# Reshaping a Nanobody Interface, Swap by Swap

The target is a putative quinol monooxygenase from Rhizobium, and the binder is a nanobody.

Target sequence: MVRLKIHPGKLDEFKRIAADSIRVAREKDTGTIRYDIFLNDNETEAVVYEEFANPAARLEHLANLDGNVAGMLAIVDMQAVVSF

Starting binder sequence: QVQLQESGGGLVQAGGSLRLTCALSERSSSIYNLGWFRQPPGKEREFVASLVTRDGTTHYTDSVKGRFTISRDNAENTLYLQMNSLKTEDTAVYYCAAFDLLSPNGLLGYSYWGQGTQVTVSS

Every structure and every change in binding described here is computed by a model that scores predicted interfaces; none has been measured.

## Hydrophobic contacts of CDR2 and CDR3

The first trial takes the starting design as the reference and makes two swaps in CDR3 of the binder: Leu102 to Met and Ser103 to Asn. Leu102 rests against the target's Leu59, while Ser103 only grazes the target's Arg58. Adding Leu102 to Met and Ser103 to Asn to the binder should make binding much weaker, by the model's prediction. The reference stands. Neither new side chain is placed with confidence. Methionine is more flexible than leucine and asparagine more polar than serine's small side chain, but the pair cannot show which swap does the harm.

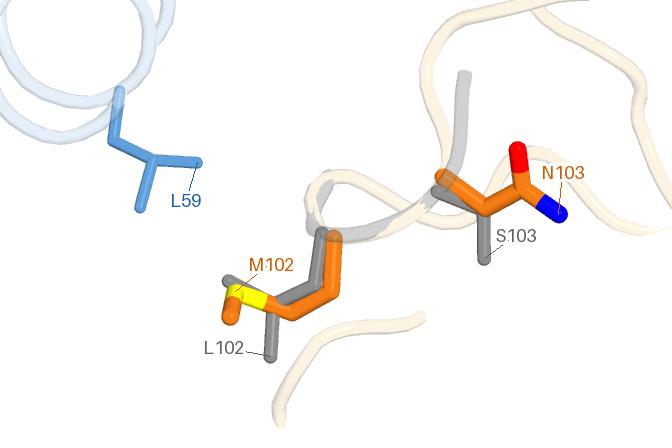
Leu102 to Met and Ser103 to Asn, old side chains gray and new ones orange, laid onto the earlier design's pose beside the target's Leu59 in blue. Dashes in these pictures mark polar contacts in a single prediction; a bond that most other predictions lack is treated as absent in the text.

The second trial swaps His59 to Arg in CDR2. His59 lies against the target's Ala70, Gly71 and Ala74, a patch of small residues on a helix. With His59 to Arg, the predicted affinity of the binder for the target falls sharply, and the reference is kept. The model finds no reliable position for the arginine. A likely reason is that a long, charged side chain gains little from small, nonpolar neighbors.

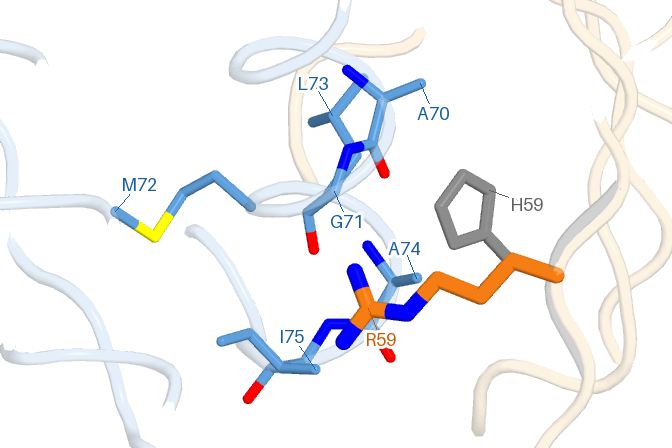
His59 to Arg, laid onto the earlier design's pose, with the target's Ala70, Gly71, Met72, Leu73, Ala74 and Ile75.

The third trial swaps Phe99 to Ser in CDR3. The phenylalanine ring sits against the target's Val69 and Leu73. Were the binder to take on Phe99 to Ser, the expected result would be a large loss of binding. The reference does not change. The serine's placement is uncertain, but it is small and polar, so it probably cannot replace the ring's hydrophobic contact.

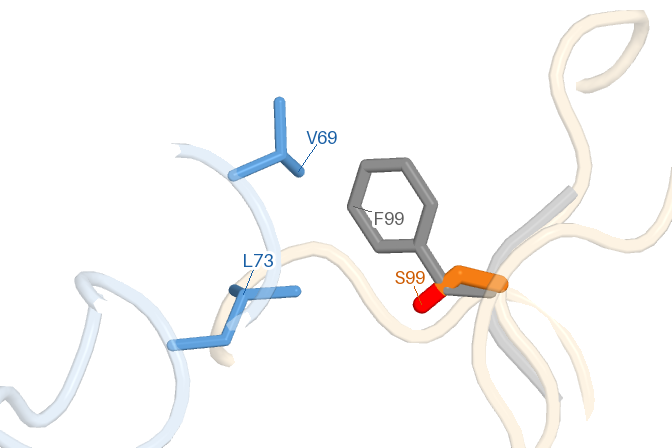
Phe99 to Ser, laid onto the earlier design's pose, with the target's Val69 and Leu73.

The fourth trial returns to Leu102, still in contact with the target's Leu59, and swaps it to Tyr alone. Adding Leu102 to Tyr to the binder should make binding much weaker, the model predicts, so leucine stays in the reference. The tyrosine has no dependable pose. Its larger side chain, with a polar hydroxyl, seems a poor substitute for leucine here.

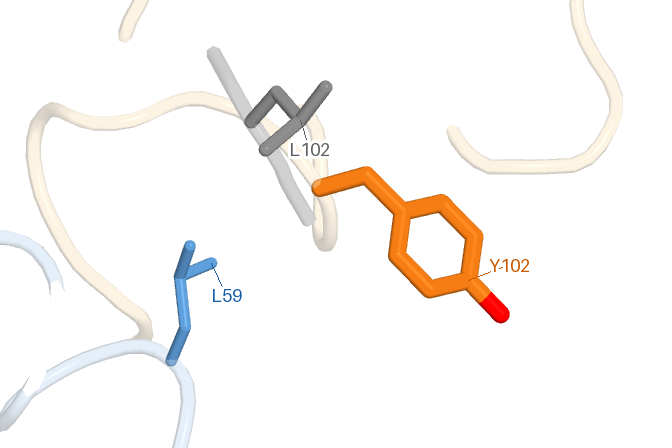
Leu102 to Tyr, with the target's Leu59.

The fifth trial combines His59 to Gln in CDR2 with Tyr110 to Ser in CDR3. His59 covers the target's Ala70, Gly71 and Ala74; Tyr110 touches the target's Leu73. With both swaps, the affinity of the binder for the target is predicted to fall steeply, and neither is carried forward. Both new residues are modelled without confidence. Each swap replaces an aromatic ring with a polar, non-aromatic side chain, which may weaken the contact, though the shares of the two cannot be separated.

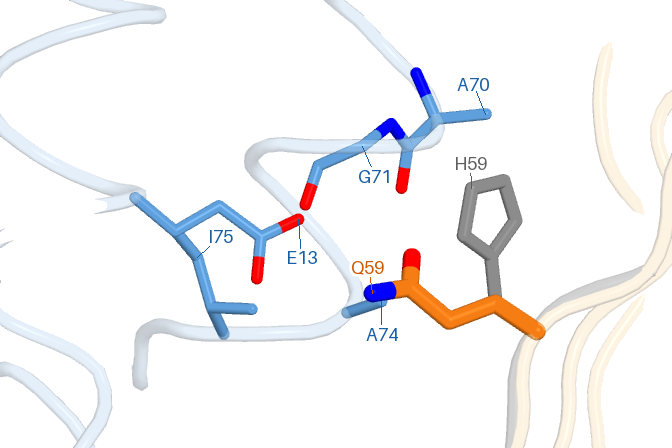
His59 to Gln, laid onto the earlier design's pose, with the target's Glu13, Ala70, Gly71, Ala74 and Ile75.

## Polar contacts around Asp66 and Arg58

The sixth trial swaps Arg54 to Ser in CDR2 and Leu101 to Ile in CDR3. Arg54 forms a salt bridge with the target's Asp66. Leu101 hydrogen-bonds through its own backbone to the target's Arg58, and its side chain meets the target's Leu62. Were the binder to take on this pair, the predicted result would be a loss of binding, plain but not among the largest. The reference is unchanged. The poses of both new residues are unsure. Serine has no charge with which to pair with Asp66, which may contribute; the effect of isoleucine is not isolated.

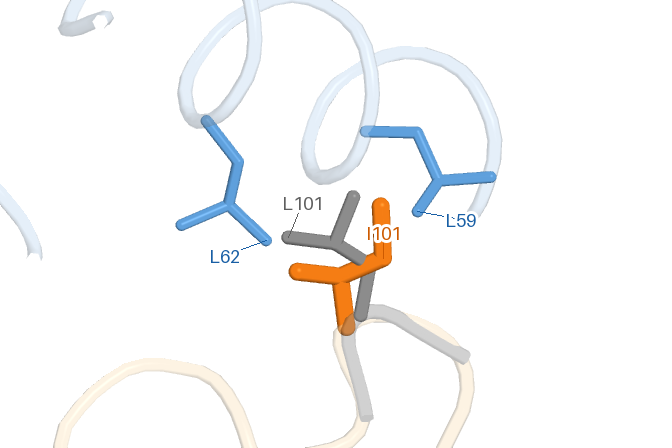
Leu101 to Ile, with the target's Leu59 and Leu62.

The seventh trial swaps Tyr32 to Arg in CDR1 and Asn105 to Phe in CDR3. The Tyr32 side chain hydrogen-bonds to the backbone of the target's Asp66 and lies against Val69 and Ala70. Asn105 hydrogen-bonds to the target's Arg58 and touches its Val81. Adding Tyr32 to Arg and Asn105 to Phe should make binding weaker, according to the prediction, and the reference remains. Neither replacement settles into a trustworthy position. Arginine lacks tyrosine's aromatic ring and phenylalanine cannot make a side-chain hydrogen bond, so either swap could be at fault.

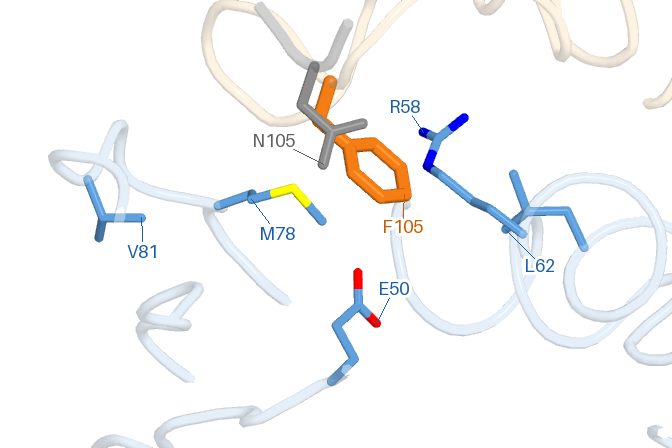
Asn105 to Phe, with the target's Glu50, Arg58, Leu62, Met78 and Val81.

The eighth trial swaps Tyr32 to Ile and, in CDR3, Leu108 to Tyr. Tyr32 has the contacts just described; Leu108 lies against the target's Asp77. With these two swaps, the affinity of the binder for the target is expected to fall by a large margin, and both are dropped. Again the new side chains lack a confident placement. Isoleucine cannot make tyrosine's side-chain hydrogen bond, a plausible part of the loss, but the Leu108 swap may matter as well.

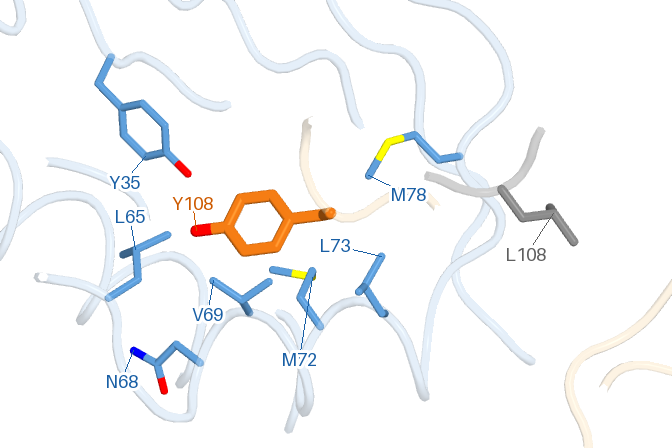
Leu108 to Tyr, laid onto the earlier design's pose, with the target's Tyr35, Leu65, Asn68, Val69, Met72, Leu73 and Met78.

## Along CDR3

The ninth trial swaps Ser103 to Leu. The serine has only slight contact with the target's Arg58. Were the binder to take on Ser103 to Leu, the predicted result would be an improvement in binding. Leu103 joins the reference. Residue 103 now hydrogen-bonds to Arg58, but through its backbone. The contacts therefore do not explain what the leucine side chain itself contributes.

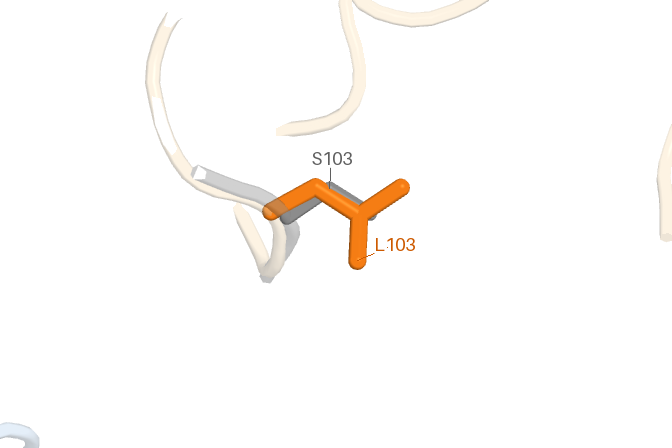
Ser103 to Leu, with no target residue close enough to be drawn.

The tenth trial swaps Tyr110 to Lys. Tyr110 sits against the target's Leu73. Adding Tyr110 to Lys to the binder should make binding much weaker, in the model's estimate, and the reference keeps its tyrosine. The lysine has no clear pose. Putting a flexible, charged chain in place of an aromatic ring beside a leucine is the probable problem.

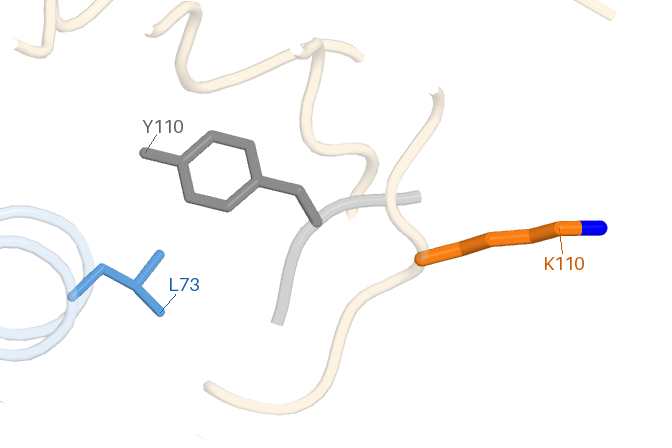
Tyr110 to Lys, laid onto the earlier design's pose, with the target's Leu73.

The eleventh trial swaps Asn105 to Tyr and Leu108 to Asn. In the current reference Asn105 touches the target's Met78, while Leu108 lies against Asp77 and shares a backbone-to-backbone hydrogen bond with Met78. With this pair, the affinity of the binder for the target is predicted to rise by a large margin, and both swaps enter the reference. Tyr105 now reaches the target's Val2 as well as Met78, Asn108 has only light contact with Leu73, Asp77 and Met78, and Leu101 gains contact with Leu59. The larger aromatic surface at 105 probably helps, but the pair is not split.

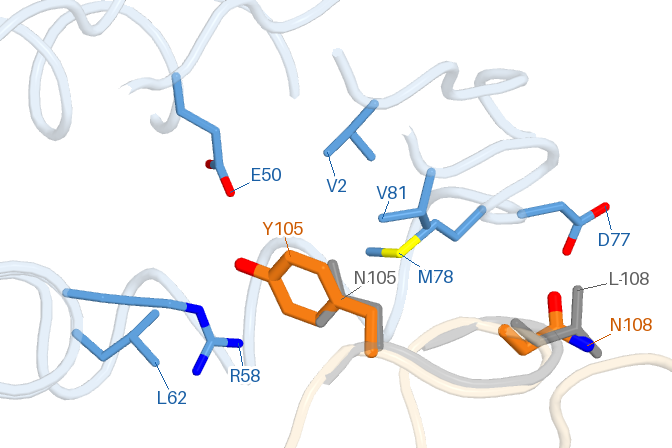
Asn105 to Tyr and Leu108 to Asn, with the target's Val2, Glu50, Arg58, Leu62, Asp77, Met78 and Val81.

The twelfth trial swaps Phe99 to Trp and Leu101 to Gly. Phe99 lies against the target's Val69 and Leu73; Leu101 touches Leu59 and Leu62 and holds its backbone hydrogen bond to Arg58. Were the binder to take on both swaps, the expected result would be a severe loss of binding. The reference stays put. Neither residue is confidently placed. Glycine has no side chain to cover the two leucines, a likely cost, while the effect of the bulkier tryptophan remains unknown.

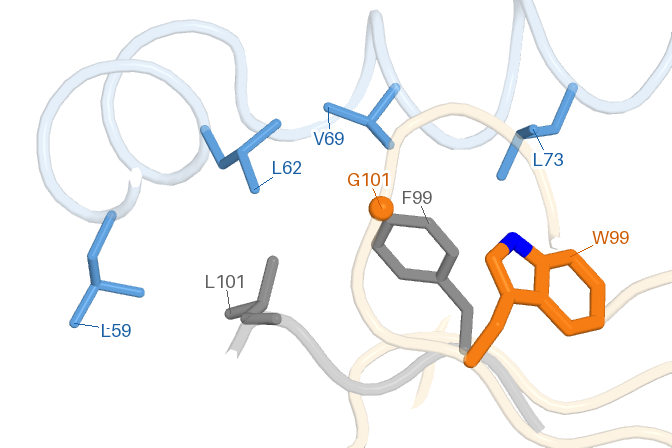
Leu101 to Gly and Phe99 to Trp, laid onto the earlier design's pose, with the target's Leu59, Leu62, Val69 and Leu73.

The thirteenth trial swaps Leu101 to Tyr and Tyr105 to His. Leu101 has the contacts given above, and Tyr105 lies against the target's Val2 and Met78. Adding both swaps should make binding much weaker, by prediction, so neither is kept. Tyr101 retains all of the leucine's listed contacts, His105 keeps Val2 but loses Met78, and the binder's Asn33 gains contact with Leu73. Histidine's smaller, more polar ring may suit Met78 less well, yet these modest changes do not account for so large a drop.

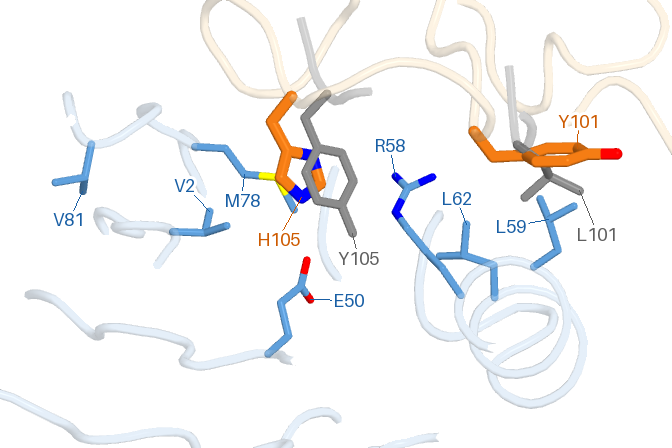
Tyr105 to His and Leu101 to Tyr, with the target's Val2, Glu50, Arg58, Leu59, Leu62, Met78 and Val81.

## CDR1 and CDR2 beside Asp66 and Ala70

The fourteenth trial swaps Tyr32 to Trp alone. Tyr32 still hydrogen-bonds to the backbone of the target's Asp66 and rests on Val69 and Ala70. With Tyr32 to Trp, the affinity of the binder for the target falls in the prediction, a plain loss, and tyrosine remains. The tryptophan meets Leu62 and Ala63 instead, without the hydrogen bond. An aromatic ring alone is apparently not enough here.

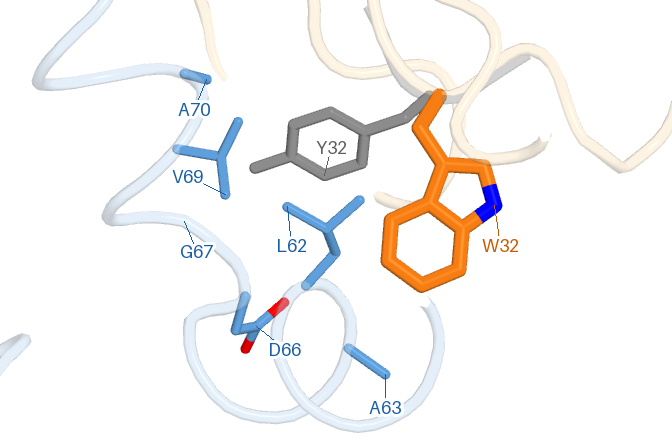
Tyr32 to Trp, with the target's Leu62, Ala63, Asp66, Gly67, Val69 and Ala70.

The fifteenth trial swaps Asn33 to Met in CDR1 and Arg54 to Lys in CDR2. In this reference Asn33 makes marginal contact with the target's Ala70 and Leu73, and Arg54 is only loosely near Asp66. Were the binder to take on both swaps, the predicted result would be an improvement in binding. Both are carried forward. Met33 lies firmly against Ala70 and Leu73, whereas Lys54 holds no steady contact. Tyr32 gains a hydrogen bond to the backbone of Ala70 and Asn108 one to the backbone of Met78, while Tyr110 loses Leu73. Methionine's hydrophobic side chain is the likelier contributor, though the pair is untested apart.

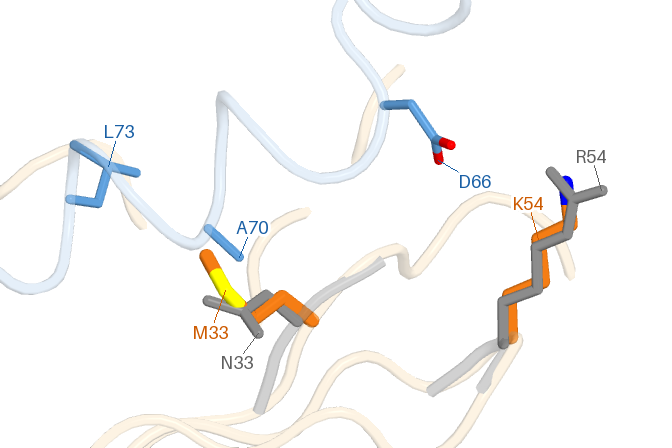
Asn33 to Met and Arg54 to Lys, with the target's Asp66, Ala70 and Leu73.

## CDR3 beside Arg58

The sixteenth trial swaps Leu101 to Tyr and Leu103 to Ile. Both leucines hydrogen-bond through their backbones to the target's Arg58, and Leu101 also covers Leu59 and Leu62. Adding these swaps to the binder should make binding much weaker, the model predicts, and the reference is retained. Tyr101 keeps only Leu59, and Ile103 has no lasting contact. Loss of both backbone hydrogen bonds fits the result, without showing which swap is responsible.

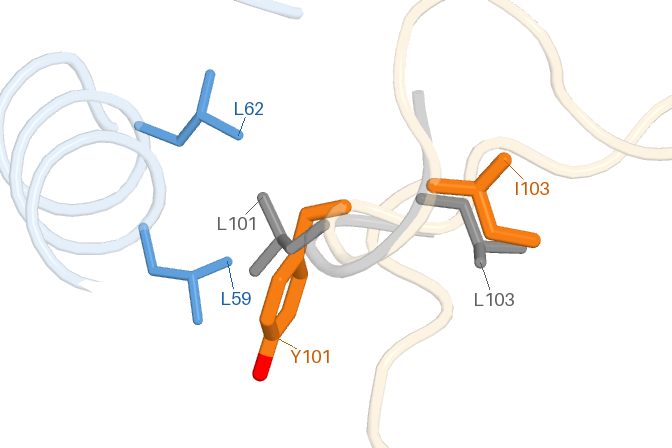
Leu101 to Tyr and Leu103 to Ile, with the target's Leu59 and Leu62.

## The complete interface

The best design overall is the reference from the fifteenth trial, carrying Met33, Lys54, Leu103, Tyr105 and Asn108. Its binding is predicted to be far tighter than the starting design's.

Best binder sequence: QVQLQESGGGLVQAGGSLRLTCALSERSSSIYMLGWFRQPPGKEREFVASLVTKDGTTHYTDSVKGRFTISRDNAENTLYLQMNSLKTEDTAVYYCAAFDLLLPYGLNGYSYWGQGTQVTVSS

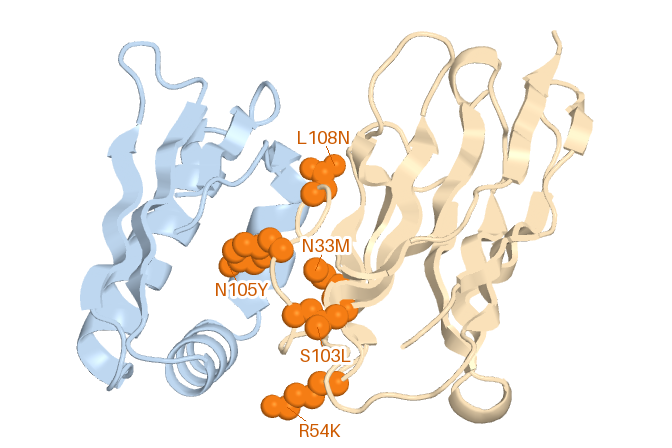
The whole complex, target pale blue and binder pale orange, with the side chains that differ from the start as orange spheres.

## What this target wants from a binder

The predictions favor a mostly hydrophobic surface with a few well-placed hydrogen bonds. In CDR3, Phe99 serves Val69 and Leu73, and serine is a poor replacement. Leu102 suits Leu59 better than tyrosine does. Leucine is also favored at 101, beside Leu59 and Leu62, though every alternative there came with another swap. Leu103 improves on serine, for reasons the contacts leave open.

Tyr105, against Val2 and Met78, and Asn108, bonded to the backbone of Met78, are favored as a pair. In CDR1, position 32 wants tyrosine, whose ring and side-chain hydrogen bonds work together; tryptophan alone does worse. Met33 adds hydrophobic contact, with its benefit still tied to Lys54. In CDR2, His59 fits the small residues Ala70, Gly71 and Ala74, where arginine does not.

What to avoid is a charged or small polar side chain where a hydrophobic or aromatic one meets the helix. Lysine at 110 is strongly disfavored, even though Tyr110 no longer touches Leu73 in the best design. The salt bridge from position 54 to Asp66 looks dispensable, but that rests on paired swaps. At the edge, the binder's Asp62 pairs with the target's Lys10, while its Lys65 sits near that same positive charge; neither was varied, so their worth remains open.